Client: A tyrosine sits on a strand of my target, near a helix studded with glutamates. How might a nanobody fit that site? The protein is ribosome-binding factor A from a Gammaproteobacteria bacterium.

Target sequence: MSREYPRKLRVAAELQRVANELLAHDINDPRLAGVRISAVELSGDLSIARLYFNTLDPDDDPEPIETAFERASGFFRSRLGRAVQLRRVPELSFIQDLGPRRGFELTHLIDELVEDEQSAEDEDRAEEQ

Starting nanobody: QVQLVESGGGSVQAGGSLRLSCAASGRTSSIAYIAWFRQAPGKERENVAVINWANGTTYYAESVKGRFTISRDNAKNTVYLQMNSLKPEDTAVYYCAARTSIGQDIRLPSNYRYWGQGTQVTVSS

Structure prediction before any mutation:
């Protein structure tokens, strides 16, 4: 198999671990309180790292959280770059993952819809946390 | 904080082609999906196509499969809808929409936070 595939998985796991340590210990912004990174996905060329996050209440307006991440992005990039020692630190993208909580509700709705239509088009991602 | 601007609409004879563009700006790094929706007079807004912003995976409504192609120009933060073999029933206002979250049905308009102004497509017999 490709050598690049195992490296991407290791880097993604380390980014997730360090990002959560930063959120727990180094970030004091109350808008990010209770926010956790549930998964990290690296682009093929490692230029972008997508950090998927959960919130305590997925129904709350995500805009303050997105703004807080944007303001903290340089801090995150600096600390994450040191942790994984990449030649080029990827650009960070923070994306809310509604699947854990809403997945239960959506699975119920999807089960009703699947009897009429297969829901594979809902981007059934292989990378779960 | 994502802005979307559609362009490329117009009138065309049945069997013709059009290409719509959707230019995204603002916090584009937070985009998870971009979709095209359309609304014909007296009808509900319906999904036409969806593209995963990160990996480029595409999804299409059955009524347009094989005729329409959604694509992305990474350098320009622009999504295109190439519409071939147009039919009169494709006449509608076409909207570009974006969402910044995952884990919800990608075909439902209510799951999209940001919308363009719409562009009219008219296909005459």
């Amino acid at each position: 198999m490709s050598r690049e595939y195992p490296r991407k998985l290791r880097v993604a796991a380390e980014l997730q671990r360090v990002a959560n340590e930063l959120l727990a210990h180094d970030i004091n912004d109350p808008r990010l309180a209770g926010v956790r990174i549930s998964a990290v996905e690296l682009s093929g060329d490692l230029s972008i790292a997508r950090l998927y996050f959960n919130t305590l209440d997925p129904d709350d307006d995500p805009e303050p959280i997105e703004t807080a991440f944007e303001r903290a992005s340089g801090f995150f990039r600096s600390r994450l770059g040191r942790a994984v020692q990449l030649r080029r630190v990827p650009e960070l993208s923070f994306i809310q993952d509604l699947g854990p909580r809403r997945g239960f509700e959506l699975t119920h709705l999807i089960d009703e819809l699947v009897e009429d239509e297969q829901s594979a088009e809902d981007e059934d991602r292989a990378e779960e946390q | 904080q994502v802005q979307l601007v559609e362009s490329g609409g117009g009138s065309v004879q049945a069997g013709g082609s059009l290409r719509l563009s959707c230019a995204a700006s603002g916090r584009t790094s937070s985009i998870a999906y971009i979709a095209w929706f359309r609304q014909a007079p007296g009808k509900e807004r319906e999904n036409v196509a969806v593209i995963n912003w990160a990996n480029g995976t595409t999804y299409y409504a059955e009524s347009v499969k094989g005729r329409f192609t959604i694509s992305r120009d990474n350098a320009k933060n622009t999504v295109y809808l190439q519409m071939n073999s147009l039919k009169p029933e494709d006449t509608a206002v076409y909207y570009c929409a974006a969402r910044t979250s995952i884990g919800q049905d990608i075909r439902l308009p209510s799951n999209y936070r940001y919308w363009g102004q719409g562009t009219q497509v008219t296909v005459s017999s």

Consultant: Every structure and outcome here is computed, so statements about binding are predictions from a model and not measurements. Numbering runs sequentially along each chain, with no antibody scheme.

Your tyrosine is the target's Tyr52. The binder's Ile102, in CDR3, rests against it and Asp97 while pairing backbones with the target's Gln96 and Leu98. On the helix, the binder's Arg27, in CDR1, forms salt bridges to Glu63, Glu66 and Glu70 and a hydrogen bond to Thr67.

Client: What happens if the binder has leucine in place of Arg27, histidine in place of Asn52, threonine in place of Ile102 and arginine in place of Gly103?

Consultant: That variant ranks far worse, and no reliable complex emerges. It removes the charge facing the acidic helix and makes the side chain on the target's Tyr52 smaller and more polar. Either could matter, but the mutations cannot be judged separately.

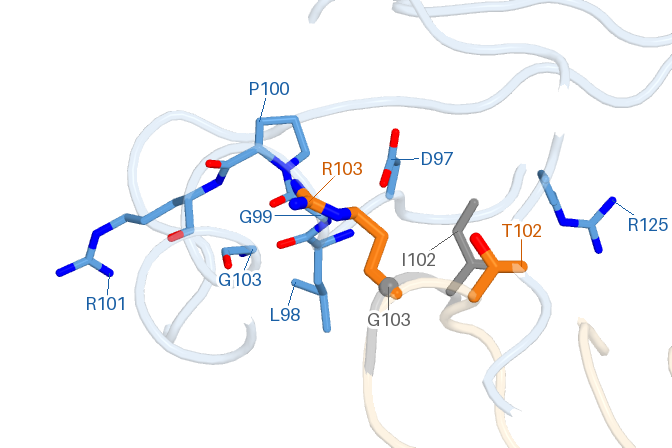
Threonine in place of Ile102 and arginine in place of Gly103, laid onto the earlier pose near the target's Asp97, Leu98 and Gly99, with old side chains gray, new ones orange and target residues blue. In every panel, a dashed line is a polar contact in that particular model; the description keeps to bonds found in a majority of the models.

Client: What about aspartate in place of Asn52, in CDR2?

Consultant: Computed binding is about the same. The pose shifts, but neither side chain keeps a lasting contact with the target, which may be why the charge matters little. The starting sequence remains the working design.

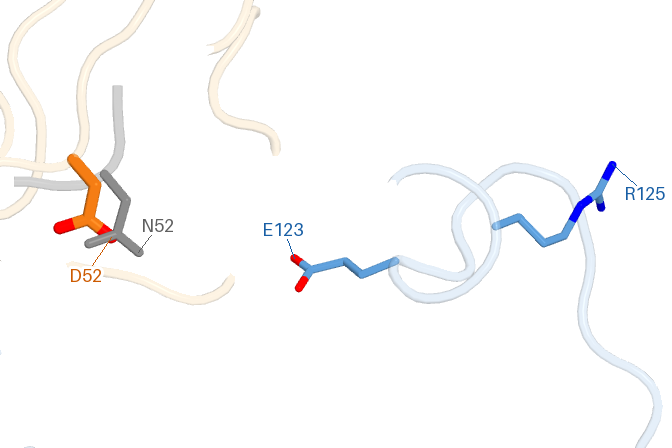
Aspartate in place of Asn52, with the target's Glu123 and Arg125.

Client: And lysine in place of Arg27, glutamine in place of Tyr59, tryptophan in place of Asp105 and histidine in place of Tyr114?

Consultant: Together they are predicted to impair binding greatly, leaving the nanobody without a dependable placement. Lysine keeps the charge but lacks arginine's broad hydrogen-bonding group, so it might span the glutamates less well. The other positions had little contact with the target, yet they may share the blame.

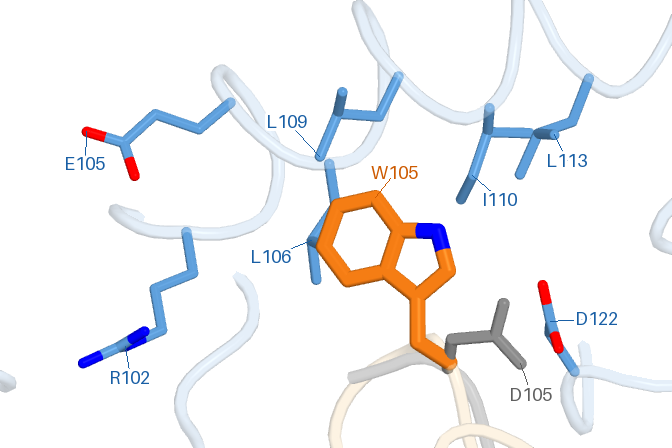
Tryptophan in place of Asp105, laid onto the earlier pose near the target's Leu106, Leu109 and Ile110.

Client: How does leucine in place of Ile102 fare?

Consultant: It ranks far worse, with no trustworthy pose. Leucine is equally large and similarly hydrophobic, but branches farther from the backbone. Isoleucine's shape favors an extended chain, which plausibly helps CDR3 pair with the target's Gln96 and Leu98.

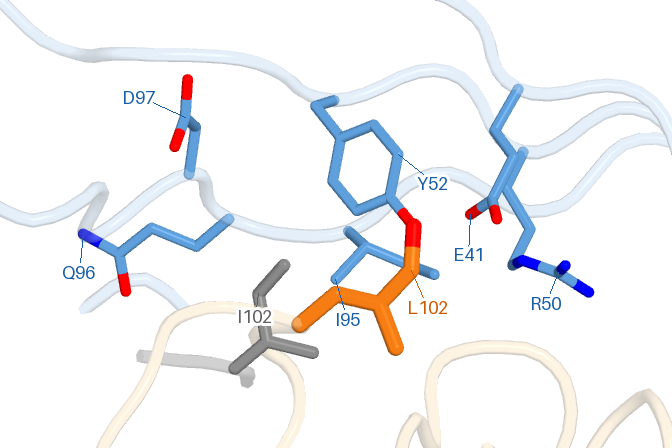
Leucine in place of Ile102, with the target's Tyr52, Ile95, Gln96 and Asp97.

Client: Suppose we combine serine in place of Arg27, arginine in place of Ser29, histidine in place of Ser101 and histidine in place of Tyr114.

Consultant: Computed binding goes down sharply, and the complex is too uncertain to read. Serine cannot replace the salt bridges to the helix, and an arginine nearby does not rescue this combination. The binder's Ser101, which lay against the target's Gln96 and Leu98, also grows, so the cause stays open.

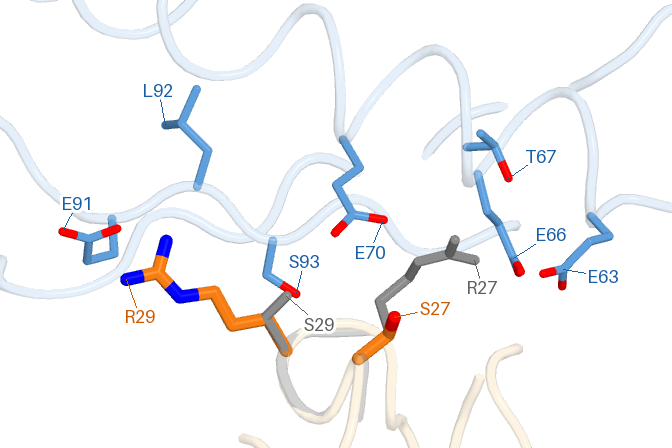
Arginine in place of Ser29 and serine in place of Arg27, laid onto the earlier pose near the target's Glu63, Glu66, Glu70 and Ser93.

Client: What does tryptophan in place of Ser29 do?

Consultant: It is predicted to improve binding. Serine offered only a backbone hydrogen bond to the target's Ser93. In a shifted pose, tryptophan keeps that bond, lies against Glu66, Glu70, Ser93 and Phe94, and hydrogen-bonds to Glu70. Its broad ring appears to bridge helix and strand, with a ring NH suited to an acidic neighbor. This becomes the working design.

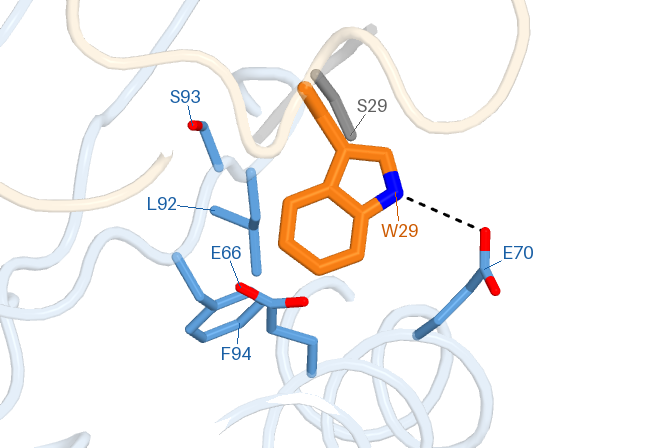
Tryptophan in place of Ser29, with the target's Glu66, Glu70, Ser93 and Phe94.

Client: What about methionine in place of Arg27, phenylalanine in place of Ala54, aspartate in place of Asn55 and serine in place of Asp105?

Consultant: This variant is expected to be a stronger binder, and all four mutations carry forward. Methionine gives up the salt bridges but still leans on the target's Glu66 and Glu70. In CDR2, where alanine reached only the target's Arg50, phenylalanine covers Glu41, Leu42, Ser43, Ile48 and Arg50. The binder's Asp55 and Ser105 make little or no contact.

As the pose moves, the binder's Ile31 gains a backbone hydrogen bond to the target's Arg50, and its Ala32 meets the target's Ile95. The aromatic ring spread over the strands is a plausible source of the gain, but no variant isolates it.

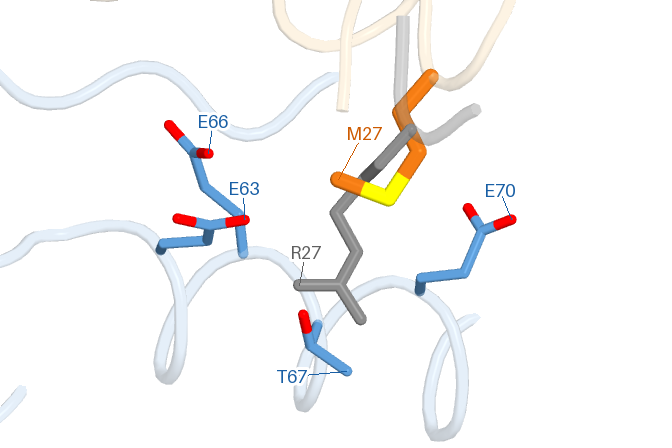
Methionine in place of Arg27, with the target's Glu63, Glu66, Thr67 and Glu70.

Client: And lysine in place of Tyr33, in CDR1?

Consultant: The ranking is essentially unchanged, so tyrosine stays. It touched and hydrogen-bonded to the target's Glu112, whereas lysine finds no stable partner as the pose shifts. That contact seems dispensable.

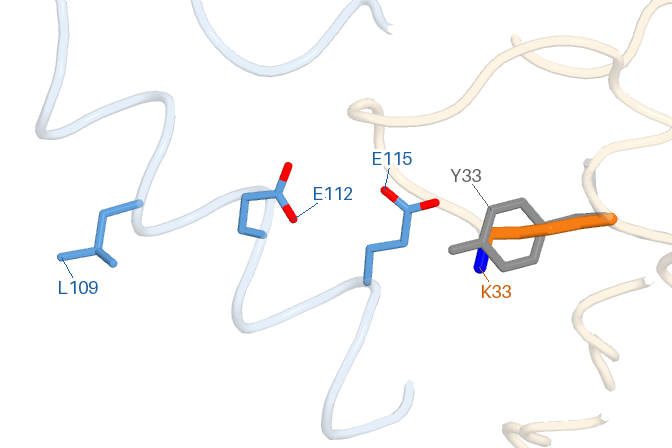
Lysine in place of Tyr33, with the target's Leu109, Glu112 and Glu115.

Client: How about glutamate in place of Ile31?

Consultant: It is predicted to diminish binding severely, and no convincing pose remains. The contacts don't explain this, since isoleucine bonded to the target's Arg50 through its backbone, which glutamate shares. Perhaps the hydrophobic side chain supports the shape of CDR1.

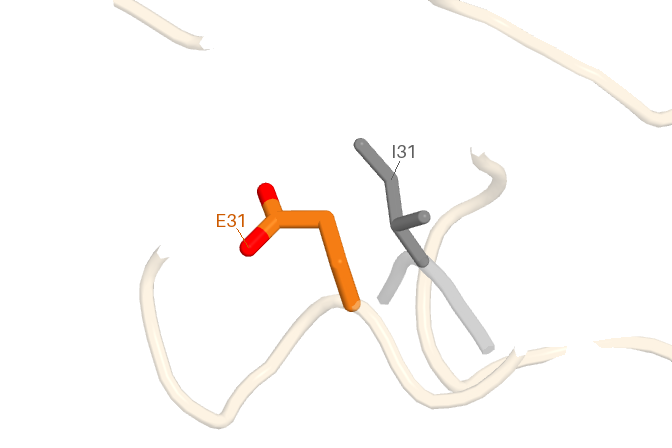
Glutamate in place of Ile31, with no target residue close enough to be drawn.

Client: What follows from arginine in place of Met27?

Consultant: Computed binding goes up, making this the working design. Where methionine only rested on the helix, arginine restores the salt bridges to the target's Glu63, Glu66 and Glu70 and the hydrogen bond to Thr67. The pose adjusts and the binder's Thr100 loses its hydrogen bond to the target's Glu66, apparently an affordable price. The earlier group of mutations thus seems to have gained despite its methionine.

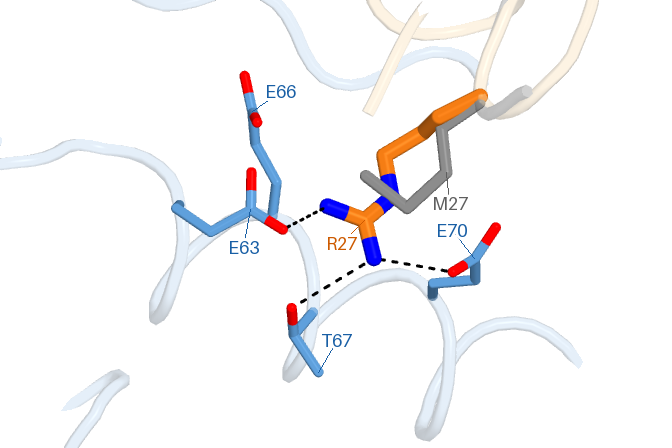
Arginine in place of Met27, with the target's Glu63, Glu66, Thr67 and Glu70.

Client: What about alanine in place of Gly103, in CDR3?

Consultant: That ranks far worse and yields no credible complex. Glycine only grazes the target's Asp97, Leu98 and Gly99, so lost contacts are an unlikely cause. There may be no room for a methyl group, or the loop may need a bend that glycine makes most easily.

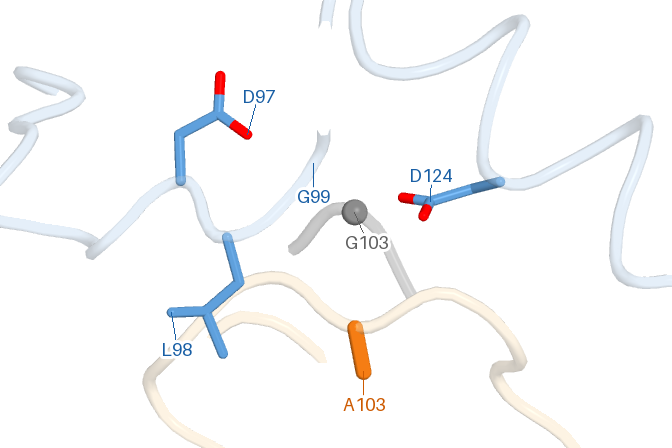
Alanine in place of Gly103, laid onto the earlier pose near the target's Asp97, Leu98 and Gly99.

Client: Consider phenylalanine in place of Trp29, valine in place of Ile102, proline in place of Gln104 and arginine in place of Ser105.

Consultant: Expect a much weaker binder from that set. In a shifted pose, phenylalanine keeps the backbone bond to the target's Ser93 but leaves the helix for Ile48 and Glu91. Valine preserves isoleucine's contacts, while proline only brushes the target's Leu98, where glutamine sat snugly.

The binder's Arg105 gains a backbone bond to the target's Asp111, and its Tyr59 meets Glu112. However, its Arg27 loses the target's Glu63, and its Ala32 loses Ile95. A loosened hold on the helix may contribute, though no single mutation can be blamed.

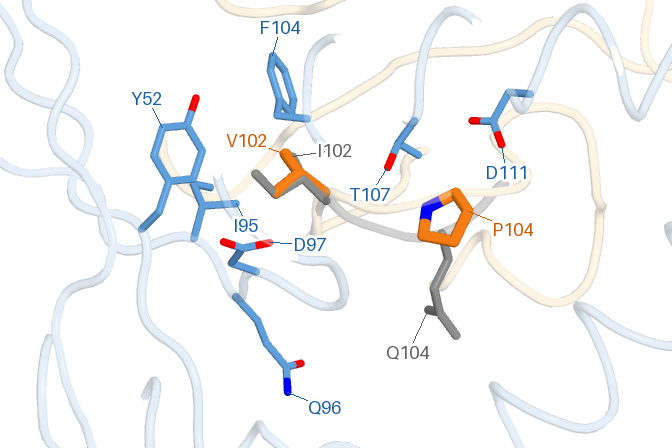
Valine in place of Ile102 and proline in place of Gln104, with the old binder laid onto the new pose near the target's Tyr52, Gln96, Asp97 and Asp111.

Client: How does leucine in place of Ile102 do in the current working design?

Consultant: It ranks worse, though by less than before. This time a pose holds, somewhat shifted, and the backbone pairing survives. Leucine still touches the target's Tyr52 but trades Asp97 for Ile95, again suggesting that shape matters beyond hydrophobicity.

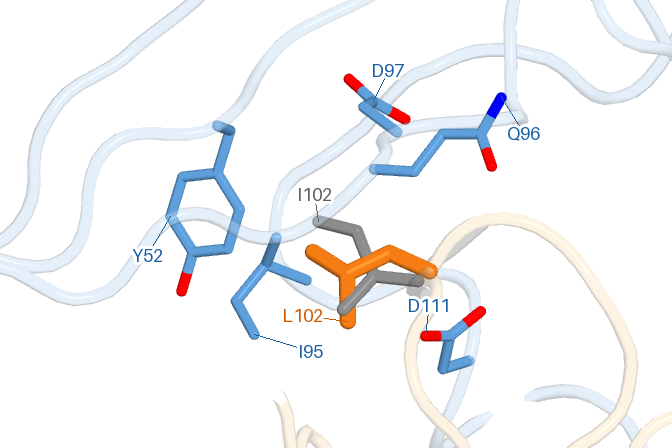
Leucine in place of Ile102, with the old binder laid onto the new pose near the target's Tyr52, Ile95 and Asp97.

Client: And serine in place of Trp29?

Consultant: Computed binding goes down a long way. Only the backbone bond to the target's Ser93 remains, without the ring's contacts to Glu66, Glu70 and Phe94. The binder's Thr100 regains its bond to the target's Glu66 as the pose shifts, but that does not compensate. This reversal isolates the value of the tryptophan.

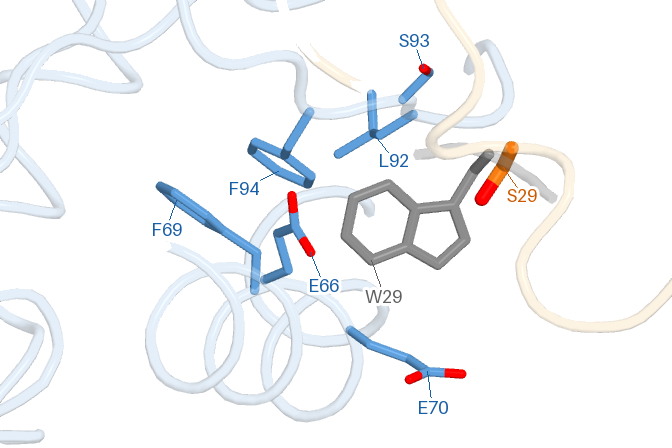
Serine in place of Trp29, with the target's Glu66, Glu70, Ser93 and Phe94.

Client: What does arginine in place of Ser101 bring?

Consultant: It is predicted to impair binding. Serine nestled against the target's Gln96 and Leu98. Arginine touches Pro62 and Leu98 and hydrogen-bonds to Gln96 and the backbone of Pro58. The binder's Arg27 and Thr100 also gain contacts with the helix as the pose moves. These additions don't account for the drop, though confining a long, charged side chain may carry a cost.

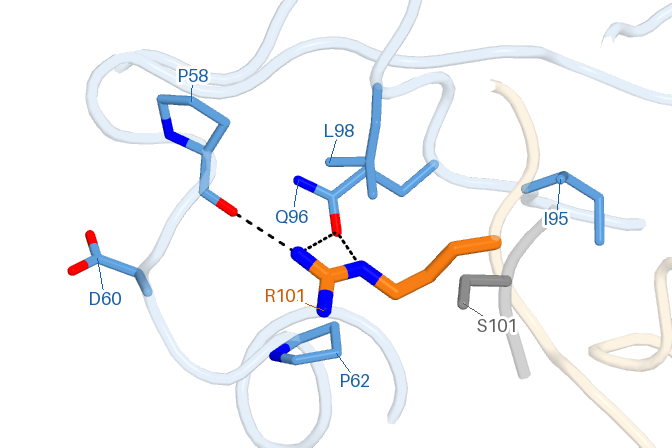
Arginine in place of Ser101, with the target's Pro58, Pro62, Gln96 and Leu98.

Client: How about asparagine in place of Gly103?

Consultant: The variant ranks far worse, with no settled pose. Asparagine often tolerates glycine-like bends, so this result, alongside alanine's, may point to crowding beside the target's Asp97 to Gly99.

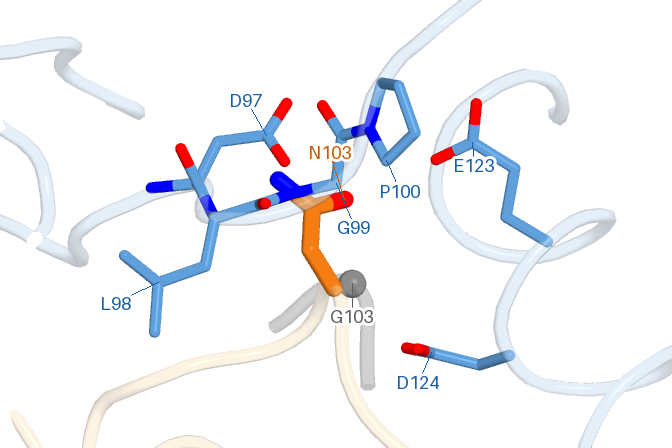
Asparagine in place of Gly103, laid onto the earlier pose near the target's Asp97, Leu98 and Gly99.

Client: And tyrosine in place of Ile102?

Consultant: Computed binding goes down steeply, and the nanobody cannot be placed with confidence. A large ring probably fits poorly where isoleucine meets the target's Tyr52 and Asp97, and could disturb the backbone pairing.

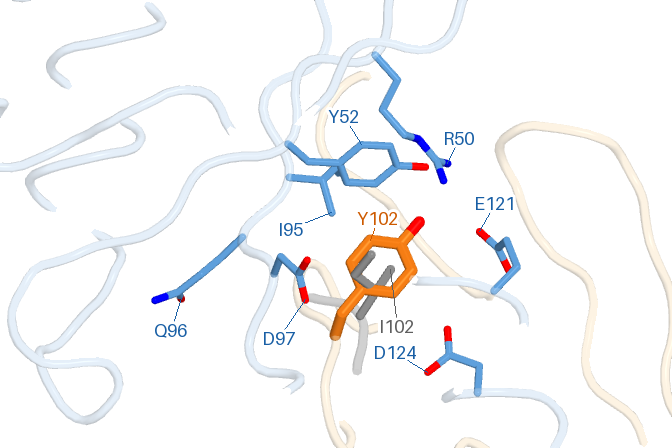
Tyrosine in place of Ile102, laid onto the earlier pose near the target's Arg50, Tyr52, Ile95 and Asp97.

Client: Which design ranks best overall?

Consultant: The working design with Arg27 restored. It carries tryptophan in place of Ser29, phenylalanine in place of Ala54, aspartate in place of Asn55 and serine in place of Asp105. It ranks far better than the start, and its interface is predicted with confidence.

Final nanobody: QVQLVESGGGSVQAGGSLRLSCAASGRTWSIAYIAWFRQAPGKERENVAVINWFDGTTYYAESVKGRFTISRDNAKNTVYLQMNSLKPEDTAVYYCAARTSIGQSIRLPSNYRYWGQGTQVTVSS

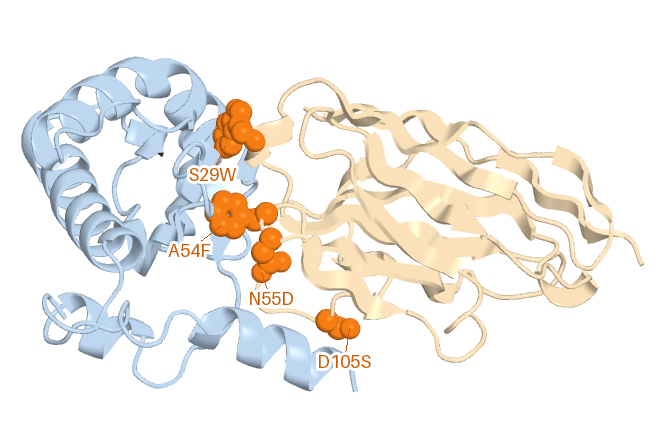
The whole final complex, with the target pale blue, the binder pale orange and side chains that differ from the start as orange spheres.

Client: So what does this target want from a binder?

Consultant: At the acidic helix, the predictions favor the binder's Arg27, with its Arg113 also pairing with the target's Glu63 and Glu66. They favor tryptophan at binder position 29, spanning the target's Glu70 and Phe94. The binder's Phe54 covers the strands around the target's Ile48 and Arg50, although its own contribution is unproven.

In CDR3, they favor a small Ser101, Ile102 against the target's Tyr52 with its backbone paired to Gln96 and Leu98, and glycine at binder position 103. On the binder, avoid glutamate at 31, arginine at 101, leucine or tyrosine at 102, added bulk at 103, and giving up Arg27 or Trp29.